The starting design was a nanobody that sat against the strands and neighbouring loops of a Staygreen protein domain-containing protein from Staphylococcaceae. All structures and binding effects described here were computed, not measured.

Target sequence: MGLDMYIYLEDKETKEVIEYSYYRKFNALQGYFVKQYELENCGKVQLTYEMINDIYLMLNEIRHNPEKAHLLMPTFPGPFFGSYKYDQIYHAYVHQAAGDFYHAKFLDYEKYNLYFSSDW

Starting nanobody: QVQLQESGGGLVQPGGSLRLSCTASESTLGLPMMGWYRQISGKERELVARINRGGTDTDYSDSVKGRFTITRDNTKNTVYLQMNSLKRGDTAVYYCNALRLTSEGLARIWGQGTQVTVSS

The predicted pose of the binder on its target:
Amino acid sequence: MGLDMYIYLEDKETKEVIEYSYYRKFNALQGYFVKQYELENCGKVQLTYEMINDIYLMLNEIRHNPEKAHLLMPTFPGPFFGSYKYDQIYHAYVHQAAGDFYHAKFLDYEKYNLYFSSDW
Amino acid sequence: QVQLQESGGGLVQPGGSLRLSCTASESTLGLPMMGWYRQISGKERELVARINRGGTDTDYSDSVKGRFTITRDNTKNTVYLQMNSLKRGDTAVYYCNALRLTSEGLARIWGQGTQVTVSS
């Protein structure tokens, strides 16, 4: 029960799909996609390089200035979405996502589409 | 397209054990989440257990925690549910479920179900 989030690649030629990242109950990231891109349950948001870079910079700012978490990427309530505290678990997700979004900047966007989807 | 085939259901006495199996018609490396749901007669279908692609993240409903174990073998394209210390309240149809990542978002795939009956 609860929130699962996926970042995945689609090869533009073959249509093969590959999981890139997975997050469970990182509700702050979910809230960002719902508010900024109107993500629907089991729907998708296609990720551009610019979106990836913007999200990376925001996550990296939180890594270096944790007191800004509630301003930059506030927690987001929902059914079984986990903790809404800016605690050790929240910052562990920020560290994971910052790495994932950093590496995603260097993916071959000529070859791949990149998507964010979630299930709640 | 992807089909899920359950097996291992049946009649068992209280305190007994059963092992359910669910085999996918395609590689389960492309199924980031698999799990088991159940429908107790007269109730809505409910999550029992779920497991991510790598087997590193599992979740159980409170009613089965400590008694049931979900495992996954991607080399056999199969997910298992080991059910121990069965109770009469575990009587239900058990459904295998998988999540598929697609270019249009997330798609859920269901098996046909297998009956588990706990009775003396």

Residues are numbered sequentially along each chain, not by an antibody scheme. In the binder's CDR3, Leu99, Leu101 and Leu106 gathered around the target's Tyr6, while Arg108 paired with its Asp119. CDR2 was more polar: Arg50, Arg53 and Asp59 formed salt bridges with target Asp4, Glu19 and Arg24, respectively, and Asp57 lay against target Tyr22. From CDR1, Pro32 rested on target Tyr6 and Met33 on Tyr22, while framework Leu47 met the target's Met1.

Round 1 tried L106W in CDR3, and predicted binding was sharply reduced. The leucine had nestled among target Tyr6, Cys42, Ser117, Ser118 and Asp119, with a main-chain hydrogen bond to Cys42. The tryptophan variant could not be placed reliably, perhaps because an indole was too large for that space.

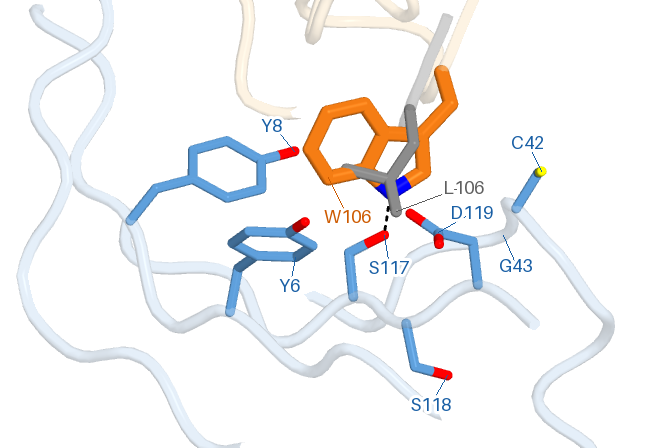
L106W, with the old side chain in gray, the new one in orange, and target residues including Tyr6, Cys42 and Ser117 in blue. Here and below, any dashes link polar atoms that lie close in one sampled model; only those that persist from model to model count as bonds in the text.

In round 2, D59Q in CDR2 left predicted binding essentially unchanged. Glutamine gave up the salt bridge to target Arg24 and a hydrogen bond to the backbone of Met1, but it lay against Arg24 and hydrogen-bonded to it. A neutral polar partner apparently served about as well, and the incumbent kept Asp59.

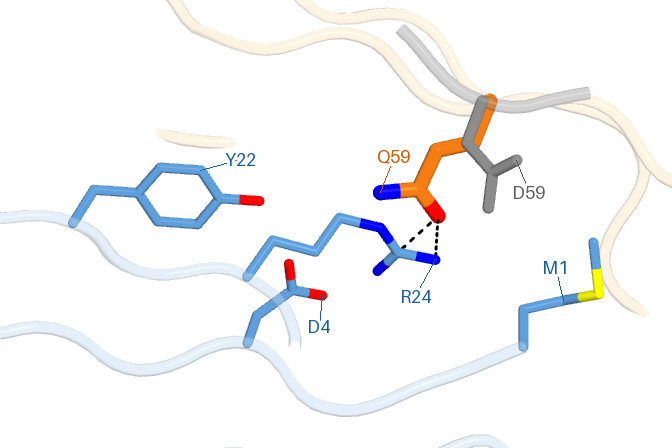
D59Q beside target Met1, Asp4, Tyr22 and Arg24.

The swap in round 3, L106N, was strongly disfavored by the calculation. No dependable arrangement of the complex emerged. Asparagine is close to leucine in size but polar, which suggests that the site needed hydrophobic character as well as fit.

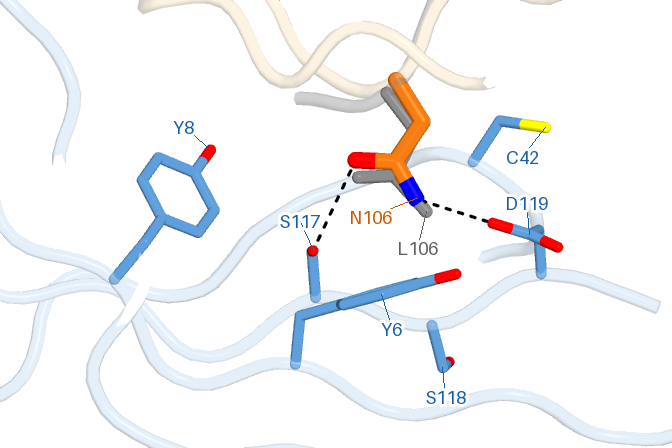
L106N among target residues including Tyr6, Cys42 and Asp119.

L106A, in round 4, was predicted to weaken binding. Alanine kept the packing and main-chain bond with target Cys42 but no longer reached Tyr6, Ser118 or Asp119, and binder Leu101 lost touch with target Val17 and Glu19. New hydrogen bonds, from the alanine's backbone to target Ser117 and from binder Arg108 to the backbone of target Trp120, apparently did not repay the lost packing.

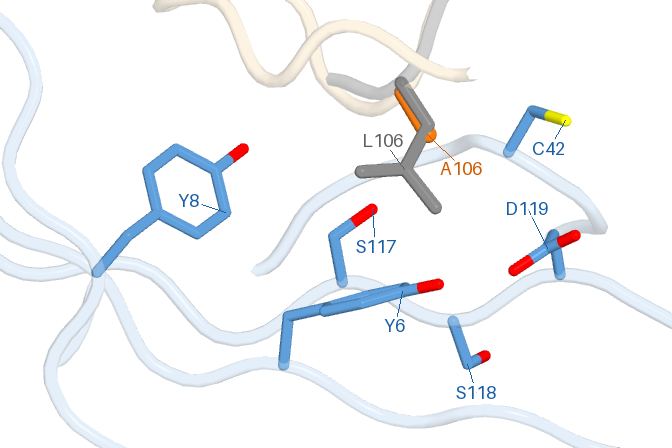
L106A with target Tyr6, Tyr8, Cys42 and Ser117 through Asp119.

Round 5 introduced T102L in CDR3, which reduced predicted binding. Both residues hydrogen-bonded to target Tyr8 through the backbone, and binder Arg50 gained contact with target Arg24. These contacts do not explain the decline.

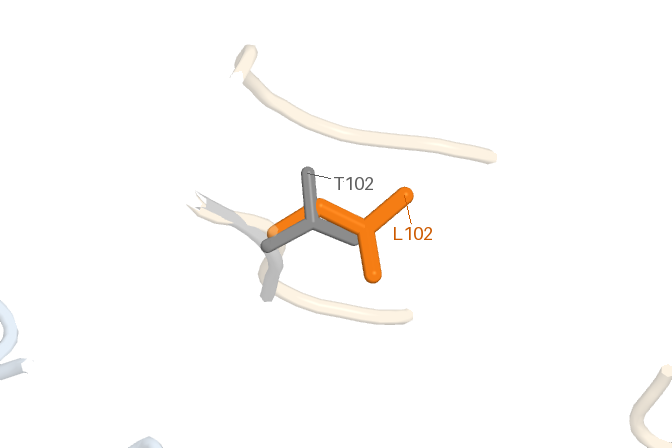
T102L, with no target residue near enough to be drawn.

With R53H in round 6, predicted binding stayed about level. The CDR2 arginine had paired with target Glu19, whereas histidine made no lasting contact. That salt bridge seemed to contribute little, as is common when water competes for the charges. The swap was not kept.

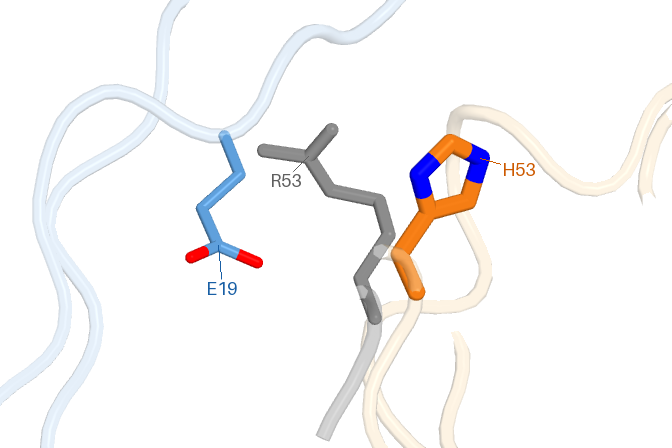
R53H next to target Glu19.

Round 7 tested L99R, and the calculation showed no real preference. This CDR3 position traded packing against target Tyr6 for contact and a salt bridge with Asp119. The gain and loss may have cancelled, and Leu99 stayed.

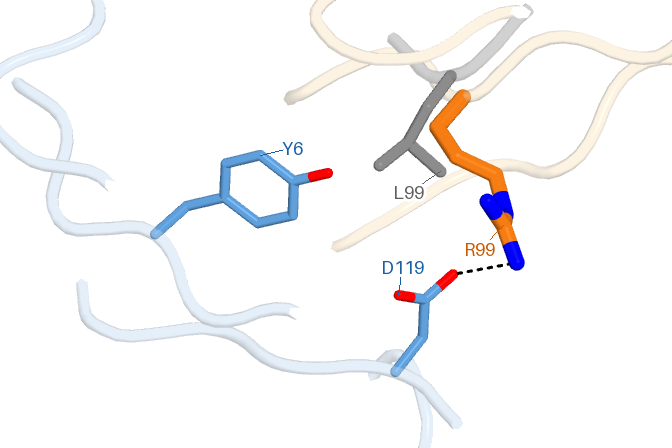
L99R with target Tyr6 and Asp119.

The T102V variant of round 8 was expected to be a weaker binder. The backbone bond to target Tyr8 survived, and binder Gly105 added its own, so the contacts again offer no cause. Valine resembles threonine in shape but, like leucine, lacks the hydroxyl, which may have helped support the loop.

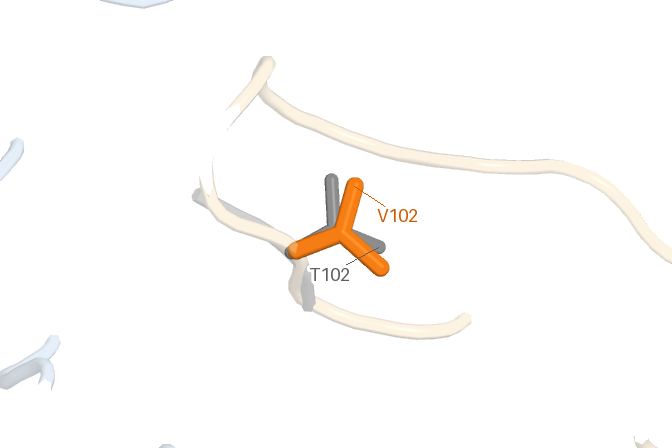
T102V, with no target residue within drawing range.

In round 9, G105E was predicted to weaken binding greatly. The CDR3 glycine had only grazed target Tyr8, Cys42, Gly43, Lys44 and Ser117, and with glutamate the binder's placement became uncertain. There may have been little room for a side chain, or the loop may have needed backbone angles that glycine adopts most easily.

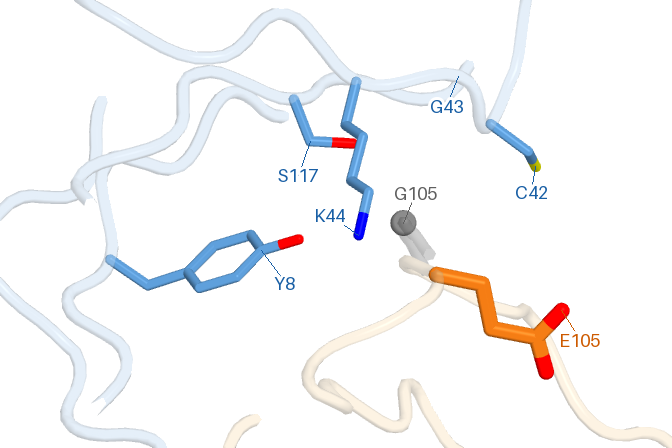
G105E near target Tyr8, Cys42, Gly43, Lys44 and Ser117.

Round 10 brought D57V in CDR2, and predicted binding improved. Aspartate had rested on target Tyr22, whereas valine leaned on Arg24, and binder Met33 lost its packing with Tyr22. The aspartate had formed no salt bridge, so replacing it plausibly spared the cost of partly burying a charge, while valine could suit the hydrocarbon stem of the arginine. This design became the incumbent.

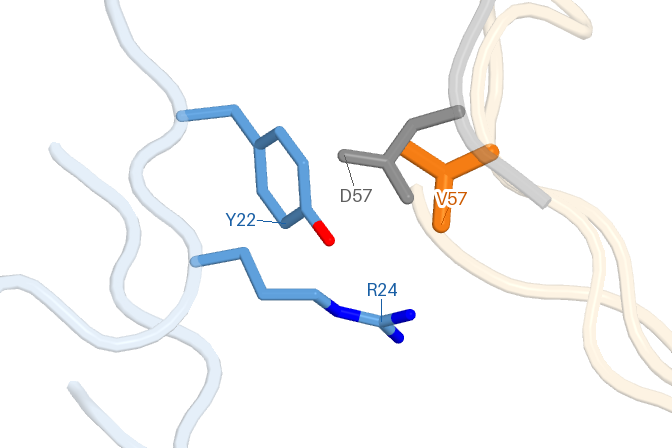
D57V beside target Tyr22 and Arg24.

Added to that incumbent in round 11, L29W was disfavored by the calculation. Neither residue at this CDR1 position made persistent contact with the target, so the interface gave no explanation. Leu29 was retained.

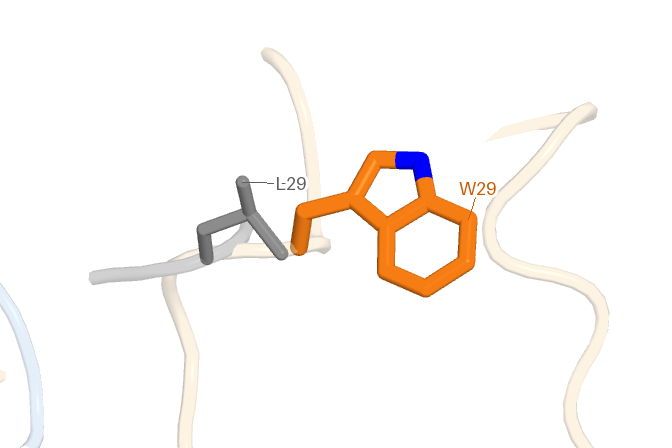
L29W, with no target residue close enough to show.

M33K followed in round 12 and was predicted to strengthen binding. In the incumbent, this CDR1 methionine only brushed target Asp4, Tyr6, Tyr22 and Arg24. Lysine lay against Asp4 and formed salt bridges with both Asp4 and Asp119, while binder Arg50 lost its own bridge to Asp4. Binder Val57 also gained contact with target Tyr22, and Leu99 with target Asp119. A flexible, positive side chain probably suited this acidic patch better than a neutral one, and Lys33 joined Val57 in the incumbent.

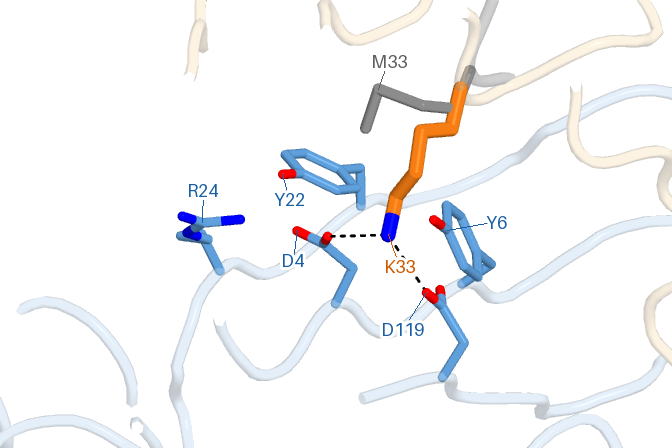
M33K with target Asp4, Tyr6, Tyr22, Arg24 and Asp119.

Round 13 tried G105R, which greatly reduced predicted binding. Arginine merely skimmed target Cys42 and Lys44. Although the backbone of binder Thr102 gained a bond to Lys44, binder Leu99 and Leu101 both came off target Tyr6, and Leu101 also left Glu19. Since either charge at position 105 fared poorly, adding a side chain probably disturbed the loop.

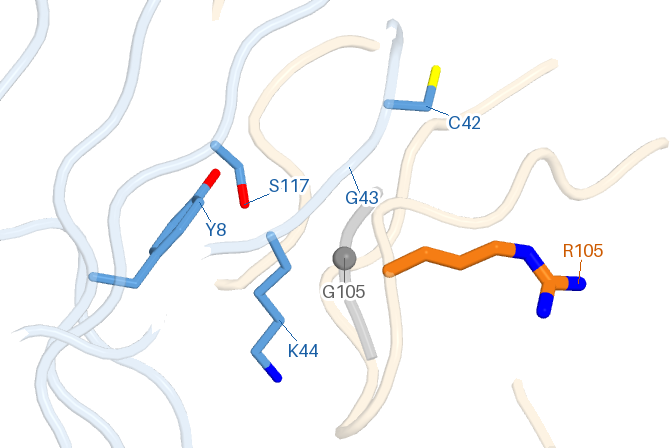
G105R near target residues including Tyr8, Cys42 and Lys44.

The calculation heavily disfavored L106F in round 14. Leucine's fit between target Tyr6, Cys42 and the strand bearing Ser117 gave way to a complex with no trustworthy geometry. Taken with tryptophan, this suggests that a rigid aromatic ring was the wrong shape despite being hydrophobic.

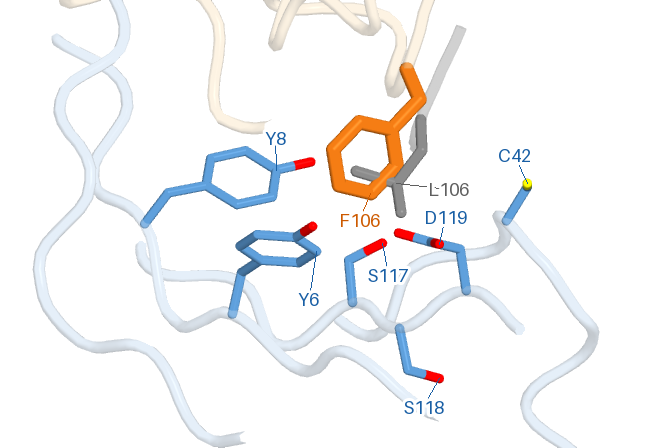
L106F among target residues including Tyr6, Cys42 and Ser117.

In round 15, L101Y in CDR3 gave what was expected to be a stronger binder. Tyrosine preserved leucine's packing against target Tyr6, Tyr8, Val17 and Glu19 and added a hydrogen bond to Glu19. Binder Leu99 lost contact with Tyr6, and Arg108 lost its salt bridge to target Asp119. A ring tipped with a hydroxyl apparently matched this aromatic surface and its acidic edge well enough to outweigh those losses. Tyr101 was carried forward.

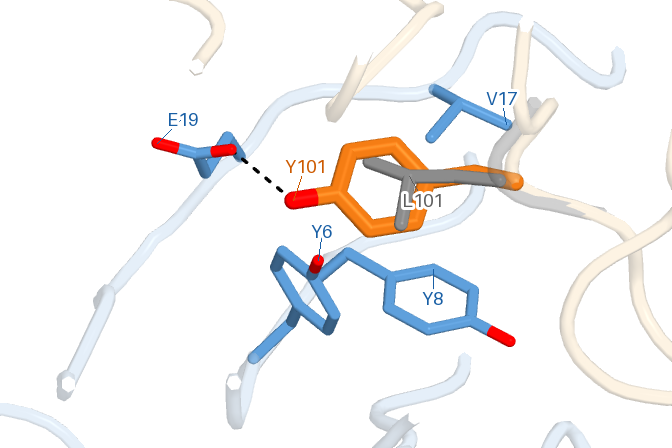
L101Y against target Tyr6, Tyr8, Val17 and Glu19.

Round 16 applied Y101K to the new incumbent, and predicted binding was severely reduced. Tyrosine had covered the patch around target Tyr6 and Tyr8, whereas the lysine variant found no convincing placement. Lysine could in principle pair with target Glu19, but it probably lacked the broad nonpolar surface that leucine and tyrosine supplied.

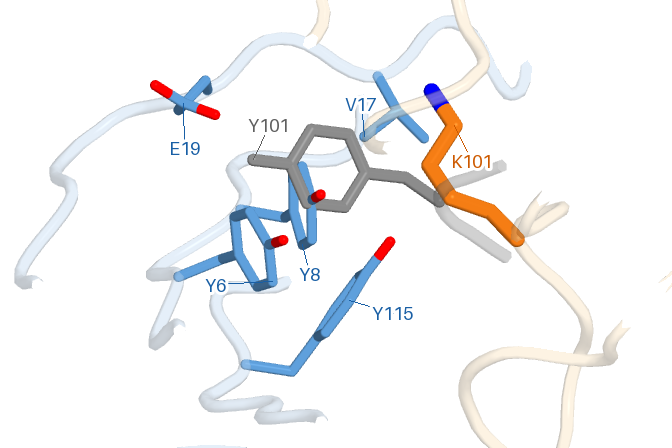
Y101K with target Tyr6, Tyr8, Val17, Glu19 and Tyr115.

The best design overall was M33K+D57V+L101Y. Its predicted binding was greatly improved over the start, and its interface was modelled with confidence.

Final nanobody: QVQLQESGGGLVQPGGSLRLSCTASESTLGLPKMGWYRQISGKERELVARINRGGTVTDYSDSVKGRFTITRDNTKNTVYLQMNSLKRGDTAVYYCNALRYTSEGLARIWGQGTQVTVSS

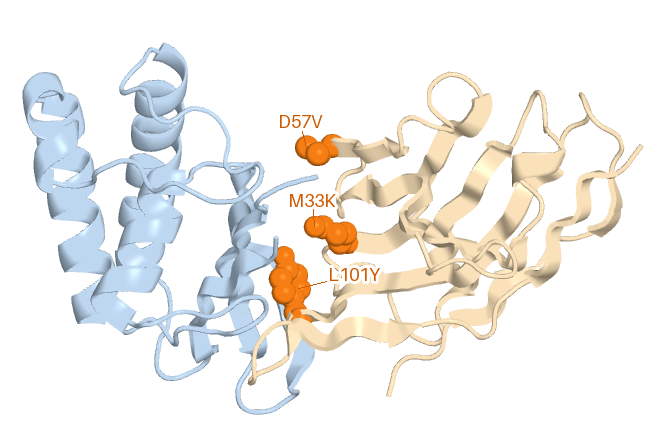
The whole final complex, with the target in pale blue, the binder in pale orange, and the M33K, D57V and L101Y side chains as orange spheres.

Taken together, the predictions favored a binder anchored by CDR3 on the surface around target Tyr6, Tyr8 and Cys42. Binder position 106 called for leucine's medium-sized, branched hydrocarbon, and position 105 for glycine. Position 101 needed a substantial packing surface, best supplied by tyrosine, which also bonded to target Glu19. Outside that loop, the calculation preferred lysine at 33, between target Asp4 and Asp119, and a small hydrophobic valine at 57, against target Tyr22 and Arg24.

Binder positions 53, 59 and 99 tolerated the swaps tried, so gaining or losing a salt bridge was not by itself a guide to predicted binding. The predictions argued against aromatic, polar or very small residues at 106, long charged side chains at 105, and lysine at 101. They also disfavored aliphatic replacements for Thr102 and tryptophan at 29, even though those side chains had no steady hold on the target.